Engineer: A tryptophan on a helix, with aspartates nearby, marks this site on UPF0178 protein AHA_0543 from Aeromonas hydrophila.

The target sequence is MPIWVDADACPIPVKEILYRAAHRAQVVTTLVANQGLRVPPSPFIKTQQVEKGFDVADHVIAQQVKPGDLVITGDIPLASWVIDAGGEALNPRGEIYTRETIKARLGMRNFMEELRSAGVQTGGPAPLNAADKQRFANALDKWLIRGKLS

The starting nanobody is EVQLLESGGGEVQPGGSLRLSCAASGFTFSDYAMSWYRQAPGKQREWVSTIMNFGSTRYAESVKGRFTISRDNAKNTLYLQMSSLRAEDTAVYYCAKSNLEKDPETGIIKLYYYWGQGTLVTVKP

Structure prediction before any mutation:
């Protein structure tokens, strides 16, 4: 089962984890971005450059995802489409999305937008830290092990 | 060739309802995401709603809760059920098929649309 990466918002340390995992597990990993990417030479690491535009990368990924594929994205709407298409979605901070967590995340996102509309100050996302990277690596390894046993 | 034929437009009172249809041919309808766009006089076309081939939907914030996109793959038909219509919904509504093509010279994947001719919706003031 291939891995798809929403690479425009994927932090460099997460990409490096993905490159090592793609080589180690021999899993084709395709990075989708609106600009050219330099990637390690590998038969398992591919790129797709897409034009700039509001939903272009989302459409490109969602139309190619097959049941059981993994998508790396922090974009909640894309993760929702991936789950609906029968794939799995993993946040760069290590959260695996399910229908239940997507629903909760959309609800929280709407609530935070209501607070901002009411003038309540909310914080932005925290920077990626070492715990986030370890959580991501662990979740990715868990997915890879399930795929090899199938 | 891709053909998209919208119907169901007309005049309606504020708060009223309309159902738009788009008959599609020239491609395997069930394989593609389909969208509705609209264009009010003097304005740019704006996205209204999308339905994926696997059934998931998205809506512009301005229509969320009032419009429902659906598809019937057996009839190659896309629908937009519009309710609680407002004057600002007055526009020509277009059925759109998204298409992804890789530019052979650059390798860049581009998203573009095939468009229908449109159907006019007028919400009386």
């Amino acid at each position: 089962m291939p891995i798809w990466v929403d690479a425009d918002a994927c932090p460099i340390p997460v990409k490096e984890i993905l490159y090592r995992a793609a080589h180690r597990a021999q899993v084709v990993t395709t990075l989708v971005a609106n600009q050219g990417l330099r990637v390690p030479p590998s038969p398992f690491i591919k790129t797709q450059q897409v034009e700039k535009g509001f939903d272009v990368a989302d459409h490109v990924i969602a139309q190619q995802v097959k049941p059981g594929d993994l998508v790396i994205t922090g974009d909640i709407p894309l993760a929702s489409w991936v789950i609906d298409a029968g794939g799995e979605a993993l946040n760069p901070r290590g959260e695996i999305y399910t229908r239940e967590t997507i629903k909760a995340r959309l609800g929280m996102r709407n609530f935070m937008e209501e607070l901002r509309s009411a003038g309540v100050q909310t914080g932005g996302p925290a920077p990626l830290n070492a715990a986030d990277k370890q959580r991501f690596a662990n979740a990715l390894d868990k997915w890879l092990i399930r795929g090899k046993l199938s | 060739e891709v053909q998209l034929l919208e119907s169901g437009g007309g005049e309606v009172q504020p708060g009223g309802s309309l159902r738009l249809s788009c008959a599609a041919s020239g491609f395997t309808f069930s394989d593609y995401a389909m969208s509705w766009y609209r264009q009010a006089p003097g304005k740019q076309r704006e996205w209204v709603s999308t339905i994926m081939n696997f059934g998931s939907t998205r809506y512009a914030e301005s229509v969320k809760g009032r419009f429902t996109i659906s598809r019937d793959n057996a009839k190659n038909t896309l629908y937009l059920q519009m309710s609680s219509l407002r004057a600002e919904d007055t526009a020509v509504y277009y059925c759109a098929k998204s298409n992804l093509e890789k530019d052979p010279e650059t390798g860049i994947i581009k998203l573009y649309y095939y468009w229908g001719q449109g159907t006019l919706v007028t919400v009386k003031p």

How do they meet?

Analyst: The structures and binding outcomes are all predictions, with no measured affinities behind them. Numbering is sequential along each chain, not by antibody convention. In the binder's CDR2, M52, F54, S56 and R58 surround target W81, and R58 forms salt bridges with target D55 and D58. In CDR3, residues 108 to 111 run along target Q48 to E51.

Engineer: With that as the reference, what does the substitution F54Y do?

Analyst: Predicted binding is about unchanged, so the reference stays. Either ring rests against target W81, D84 and A85. Tyrosine adds a hydrogen bond to that tryptophan's backbone, without evident benefit.

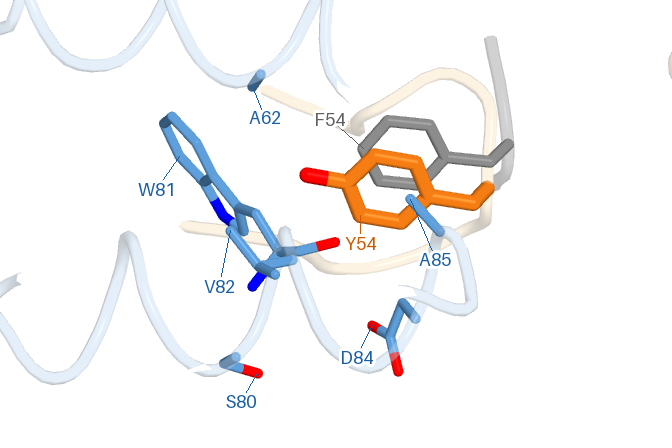
F54Y near target W81, D84 and A85, with the old side chain gray, the new one orange and target residues blue. The close-ups each come from a single predicted structure, whose polar contacts are dashed; only those that persist from model to model count as bonds in the text.

Engineer: And F54Y/S98E?

Analyst: Predicted binding is stronger, and this mutant becomes the reference. In CDR3, S98 only grazes target Q63, whereas E98 hydrogen bonds to target H59 and Q63. Since F54Y alone is neutral, the gain probably comes from a longer side chain at 98 reaching that helix.

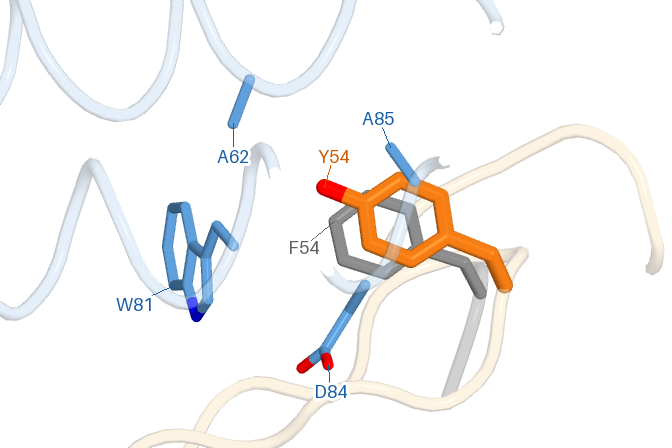
F54Y with target A62, W81, D84 and A85.

Engineer: What about R58I/I109K?

Analyst: It is far inferior by the score and is dropped. R58 pairs with target aspartates, while I109 lies against target Q48, V50 and V60. The mutant has no reliable pose. Removing the complementary charge or placing lysine against valines could each be responsible.

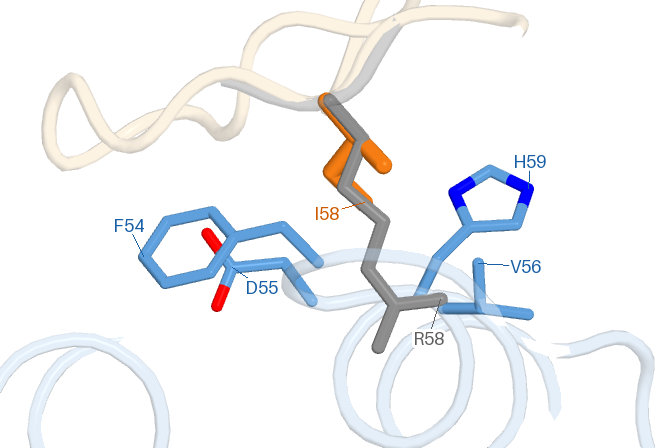
R58I near target F54, D55, V56 and H59, with the old binder overlaid on the new pose.

Engineer: How does N53D fare in CDR2?

Analyst: Predicted binding is weaker, so N53 stays. It has no stable target contact, and the mutant cannot be placed with confidence. Added negative charge may suit this acidic site poorly, but no contact shows that.

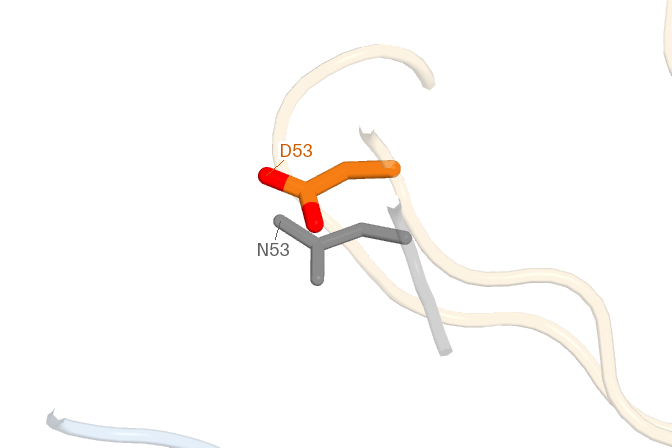
N53D, with no target residue close enough to draw.

Engineer: And T57V/K110Y?

Analyst: The pair is computed to be neutral and is not kept. Either residue at CDR2 position 57 just brushes target W81, and Y110 leans on target E51 as K110 does. The lysine's charge therefore seems dispensable.

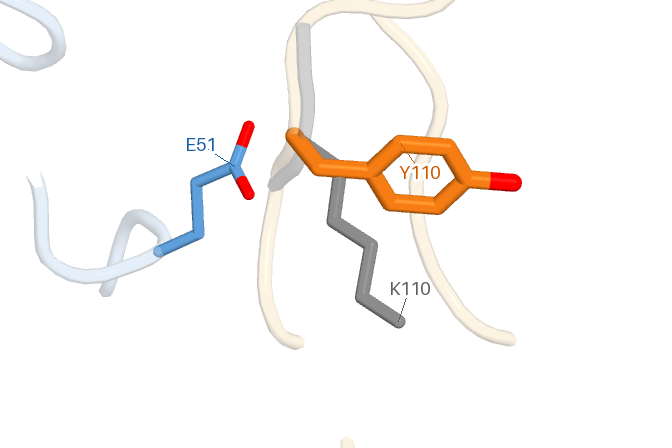
K110Y beside target E51.

Engineer: What happens with S56G?

Analyst: It is computed to be favorable and joins the reference. The serine's hydrogen bond to target D84 disappears, but binder T50 now touches target W81, and the T57 backbone hydrogen bonds to it. Removing the side chain plausibly lets CDR2 settle around the tryptophan.

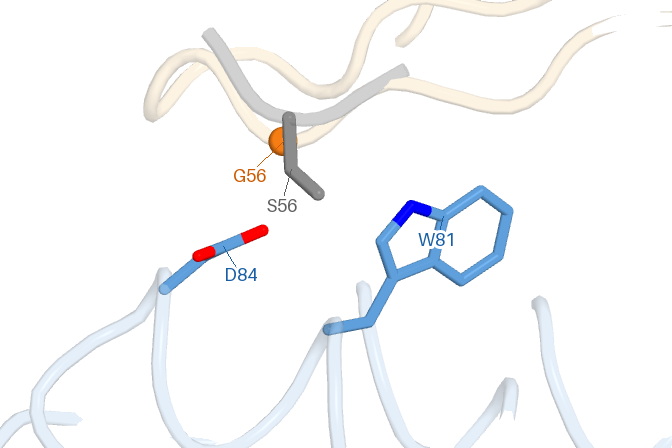
S56G with target W81 and D84.

Engineer: And Y54W?

Analyst: Predicted binding is weaker, so Y54 remains. Tryptophan keeps the tyrosine's contacts and also reaches target W81, but binder T50 and T57 lose their hold there, and R58 loses its bridge to target D55. Despite new contacts elsewhere, the larger ring may unsettle the loop.

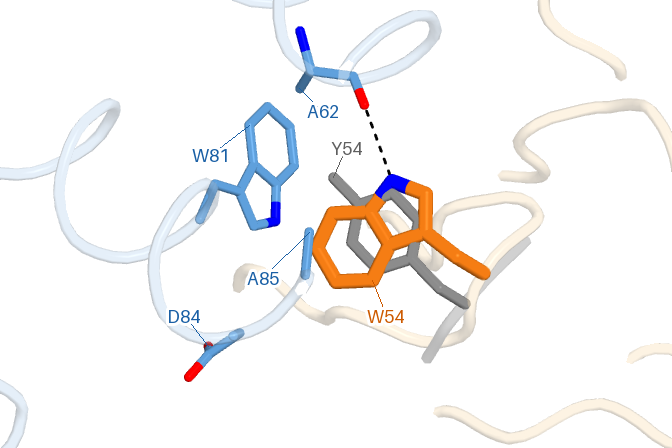
Y54W among target A62, W81, D84 and A85.

Engineer: What does I108N do in CDR3?

Analyst: It is inferior by the score, and I108 stays. Isoleucine covers target Q49, V50 and E51, while asparagine retains only the first. Binder I109 also loses target Q48, and L111 its backbone bond to target E51. A nonpolar side chain probably helps seat this stretch along the strand.

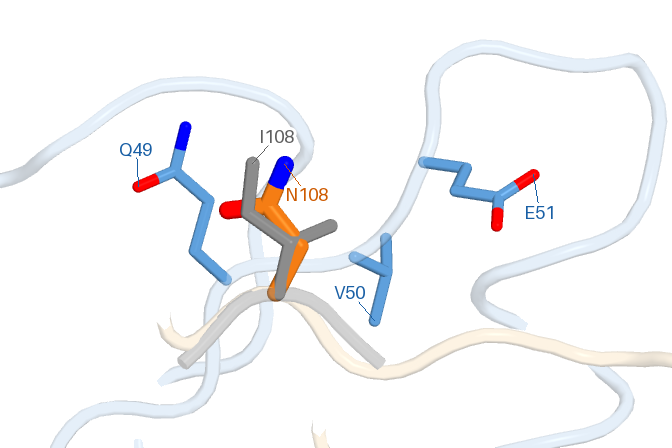
I108N with target Q49, V50 and E51.

Engineer: And E98I?

Analyst: Predicted binding is about level, so E98 is retained. Isoleucine gives up the hydrogen bonds to target H59 and Q63 but still lies against the histidine, suggesting that reach matters more than polarity. The R58 bridge to target D55 and the L111 bond to target E51 also go, so neither seems essential.

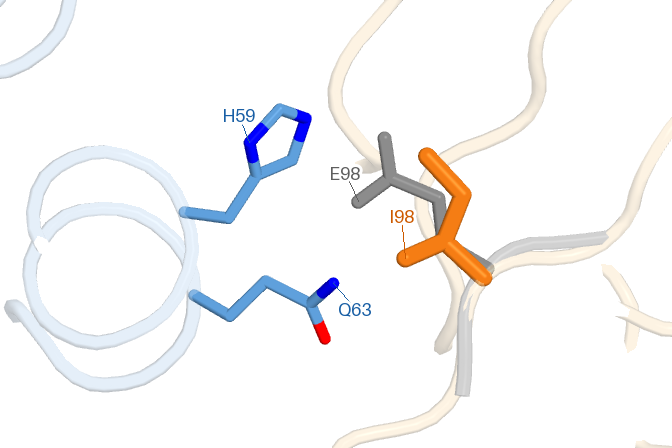
E98I beside target H59 and Q63.

Engineer: What about D31T/K102T, in CDR1 and CDR3?

Analyst: This mutant is slightly superior by the score and becomes the reference. Neither position holds a target contact before or after, so the small gain is unexplained and cannot be assigned to either substitution.

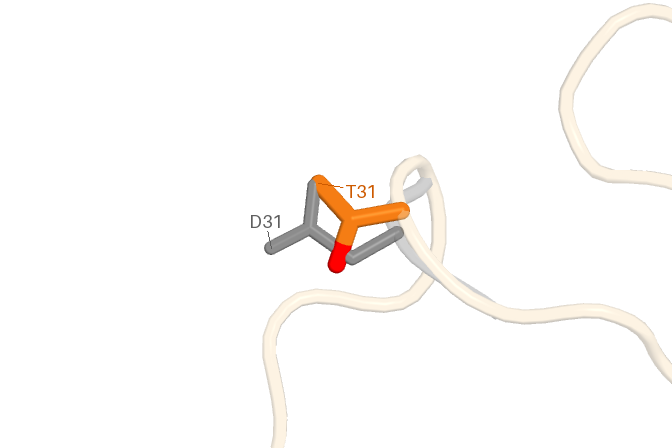
D31T, with no target residue within drawing range.

Engineer: And Y113H?

Analyst: Predicted binding hardly moves, and Y113 stays. Neither ring at this CDR3 position engages the target consistently.

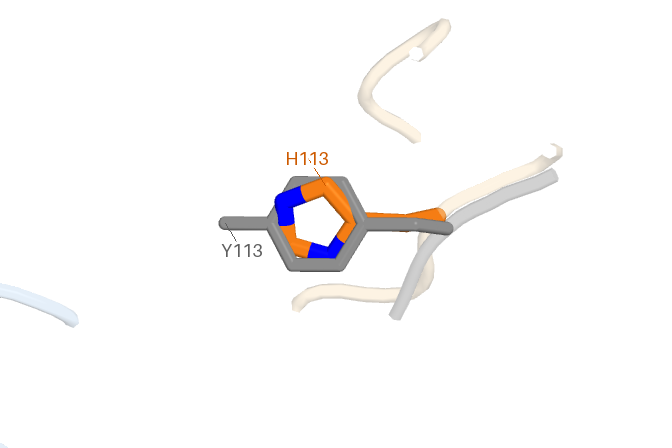
Y113H, with no target residue near enough to show.

Engineer: How about E105V, also in CDR3?

Analyst: It is computed to be unfavorable and is discarded. Neither side chain makes a lasting target contact. Elsewhere, R58 loses its hydrogen bond to the target P77 backbone, while new contacts include its salt bridge with target D75. These mixed shifts offer no clear explanation.

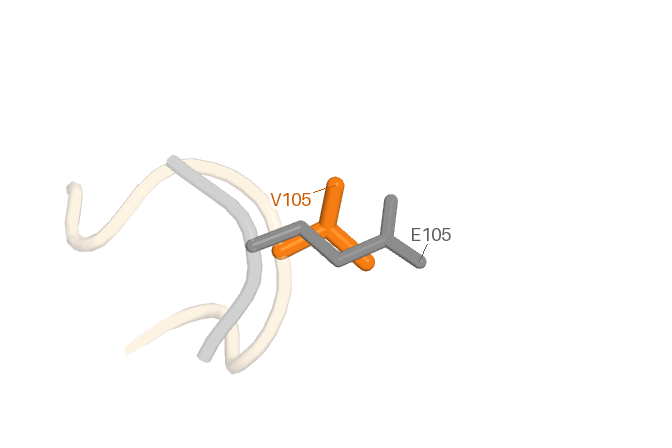
E105V, with no target residue close enough to appear.

Engineer: And N53S?

Analyst: Predicted binding is stronger, and S53 enters the reference. Like asparagine, serine has no persistent target contact. A small neutral residue might suit the shape of CDR2, though the contacts leave the cause open.

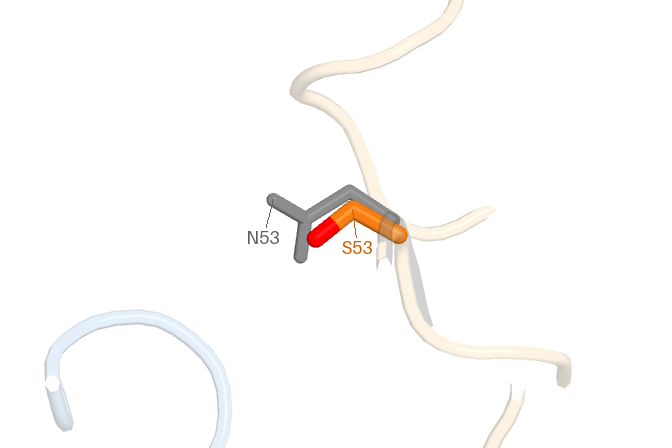
N53S, with no target residue in drawing range.

Engineer: What does G56V/R58Q do?

Analyst: Predicted binding is far weaker, so neither is kept. Binder V56 touches target D84, and Q58 hydrogen bonds to target S80 and D84, but the arginine's salt bridges and its bond to target P77 are gone. Lost charge pairing, crowding at binder position 56, or both could explain it.

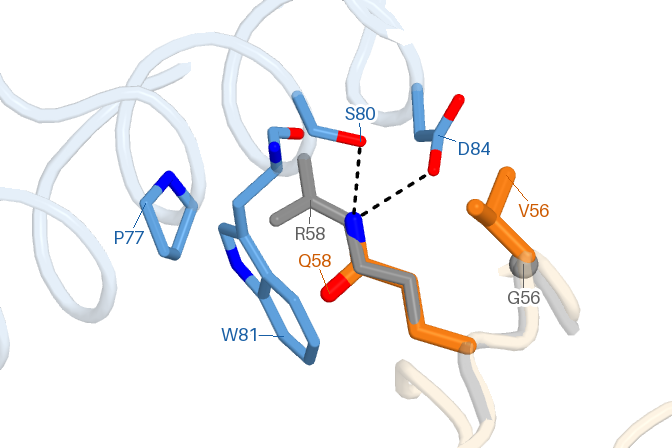
G56V/R58Q near target P77, S80, W81 and D84, with the old binder overlaid on the new pose.

Engineer: And G56H/E98Q?

Analyst: It is far inferior by the score, and the reference holds. There, G56 skims target W81 and D84, and E98 bonds to target H59 and Q63. The mutant has no dependable pose. Since position 98 tolerates isoleucine, histidine's bulk is a reasonable suspect, but neither substitution is isolated.

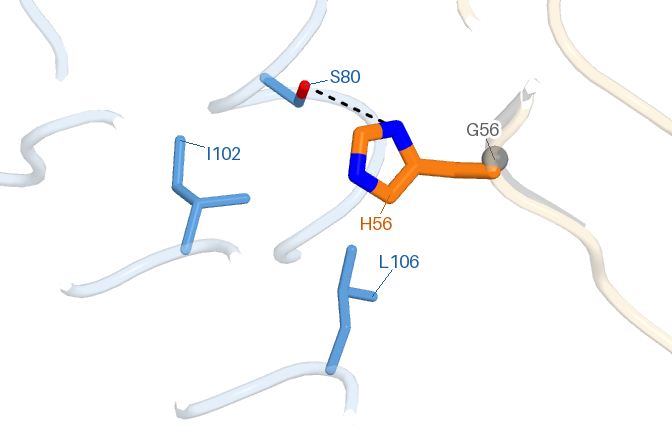
G56H near target S80, I102 and L106, with the old binder overlaid on the new pose.

Engineer: What about G56W/L111Y?

Analyst: The pair is computed to be highly unfavorable and is dropped. W56 spreads over target W81, D84 and A85, while binder T50 loses target H59 and W81. Y111 hydrogen bonds to target H59 and reaches target Q63, but lacks the leucine's contacts with target V56 and E51. Either larger residue could displace its loop.

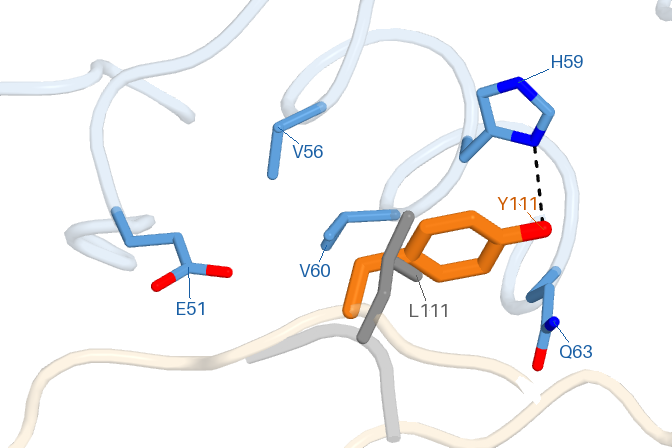
L111Y with target E51, V56, H59, V60 and Q63.

Engineer: And Y54I/K110R?

Analyst: Predicted binding is much weaker, leaving the reference unchanged. I54 loses the tyrosine's contacts with target A62 and D84 and shifts toward target K66 and P67. R110 meets target E51 as lysine does. Loss of the ring seems the likelier cause, though the two effects are not separated.

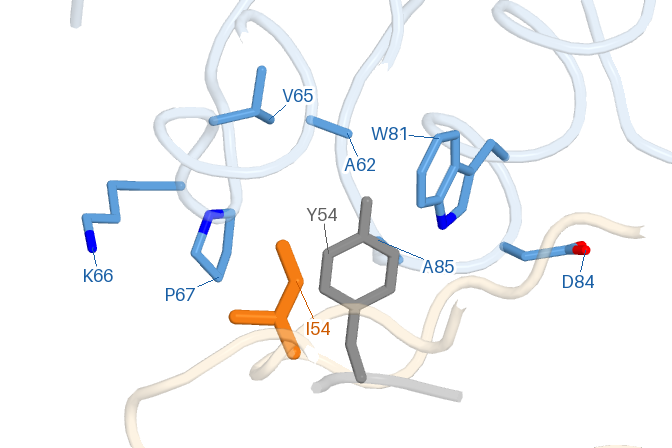
Y54I with target A62, K66, P67, D84 and A85.

Engineer: Which design is best overall?

Analyst: The one carrying D31T/N53S/F54Y/S56G/S98E/K102T. Its predicted binding is far stronger than the starting nanobody's, and its interface is modelled with confidence.

Its sequence is EVQLLESGGGEVQPGGSLRLSCAASGFTFSTYAMSWYRQAPGKQREWVSTIMSYGGTRYAESVKGRFTISRDNAKNTLYLQMSSLRAEDTAVYYCAKENLETDPETGIIKLYYYWGQGTLVTVKP

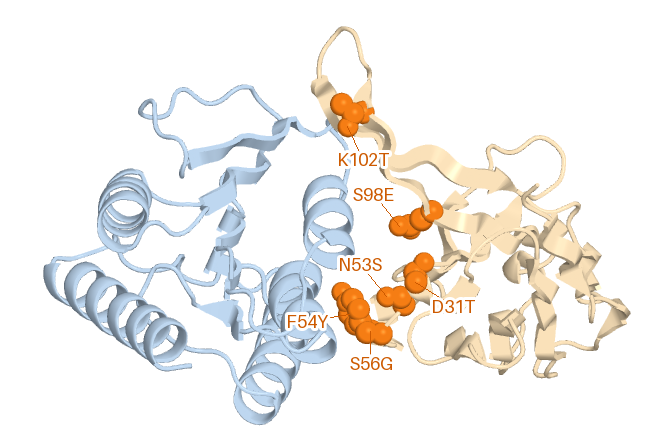
The final complex, with the target pale blue, the binder pale orange and side chains that differ from the start as orange spheres.

Engineer: So what does this target want from a binder?

Analyst: The predictions favor a CDR2 fitted closely around target W81, with T50 and M52 against the ring, tyrosine or phenylalanine at 54, glycine at 56, and R58 facing the target's aspartates. Serine is preferred at binder position 53, for reasons the contacts do not reveal.

In CDR3, they favor a side chain at 98 long enough to reach target H59, and nonpolar L100, I108, I109 and L111 along the target's strand and adjoining helix, with backbone hydrogen bonds to target Q49 and E51. Binder positions 57, 110 and 113 tolerate some change.

They argue against aspartate at binder position 53, tryptophan at 54, valine at 105 and asparagine at 108. Bulk at 56, replacing R58, isoleucine at 54, lysine at 109 and tyrosine at 111 also look risky, although that evidence comes only from paired substitutions.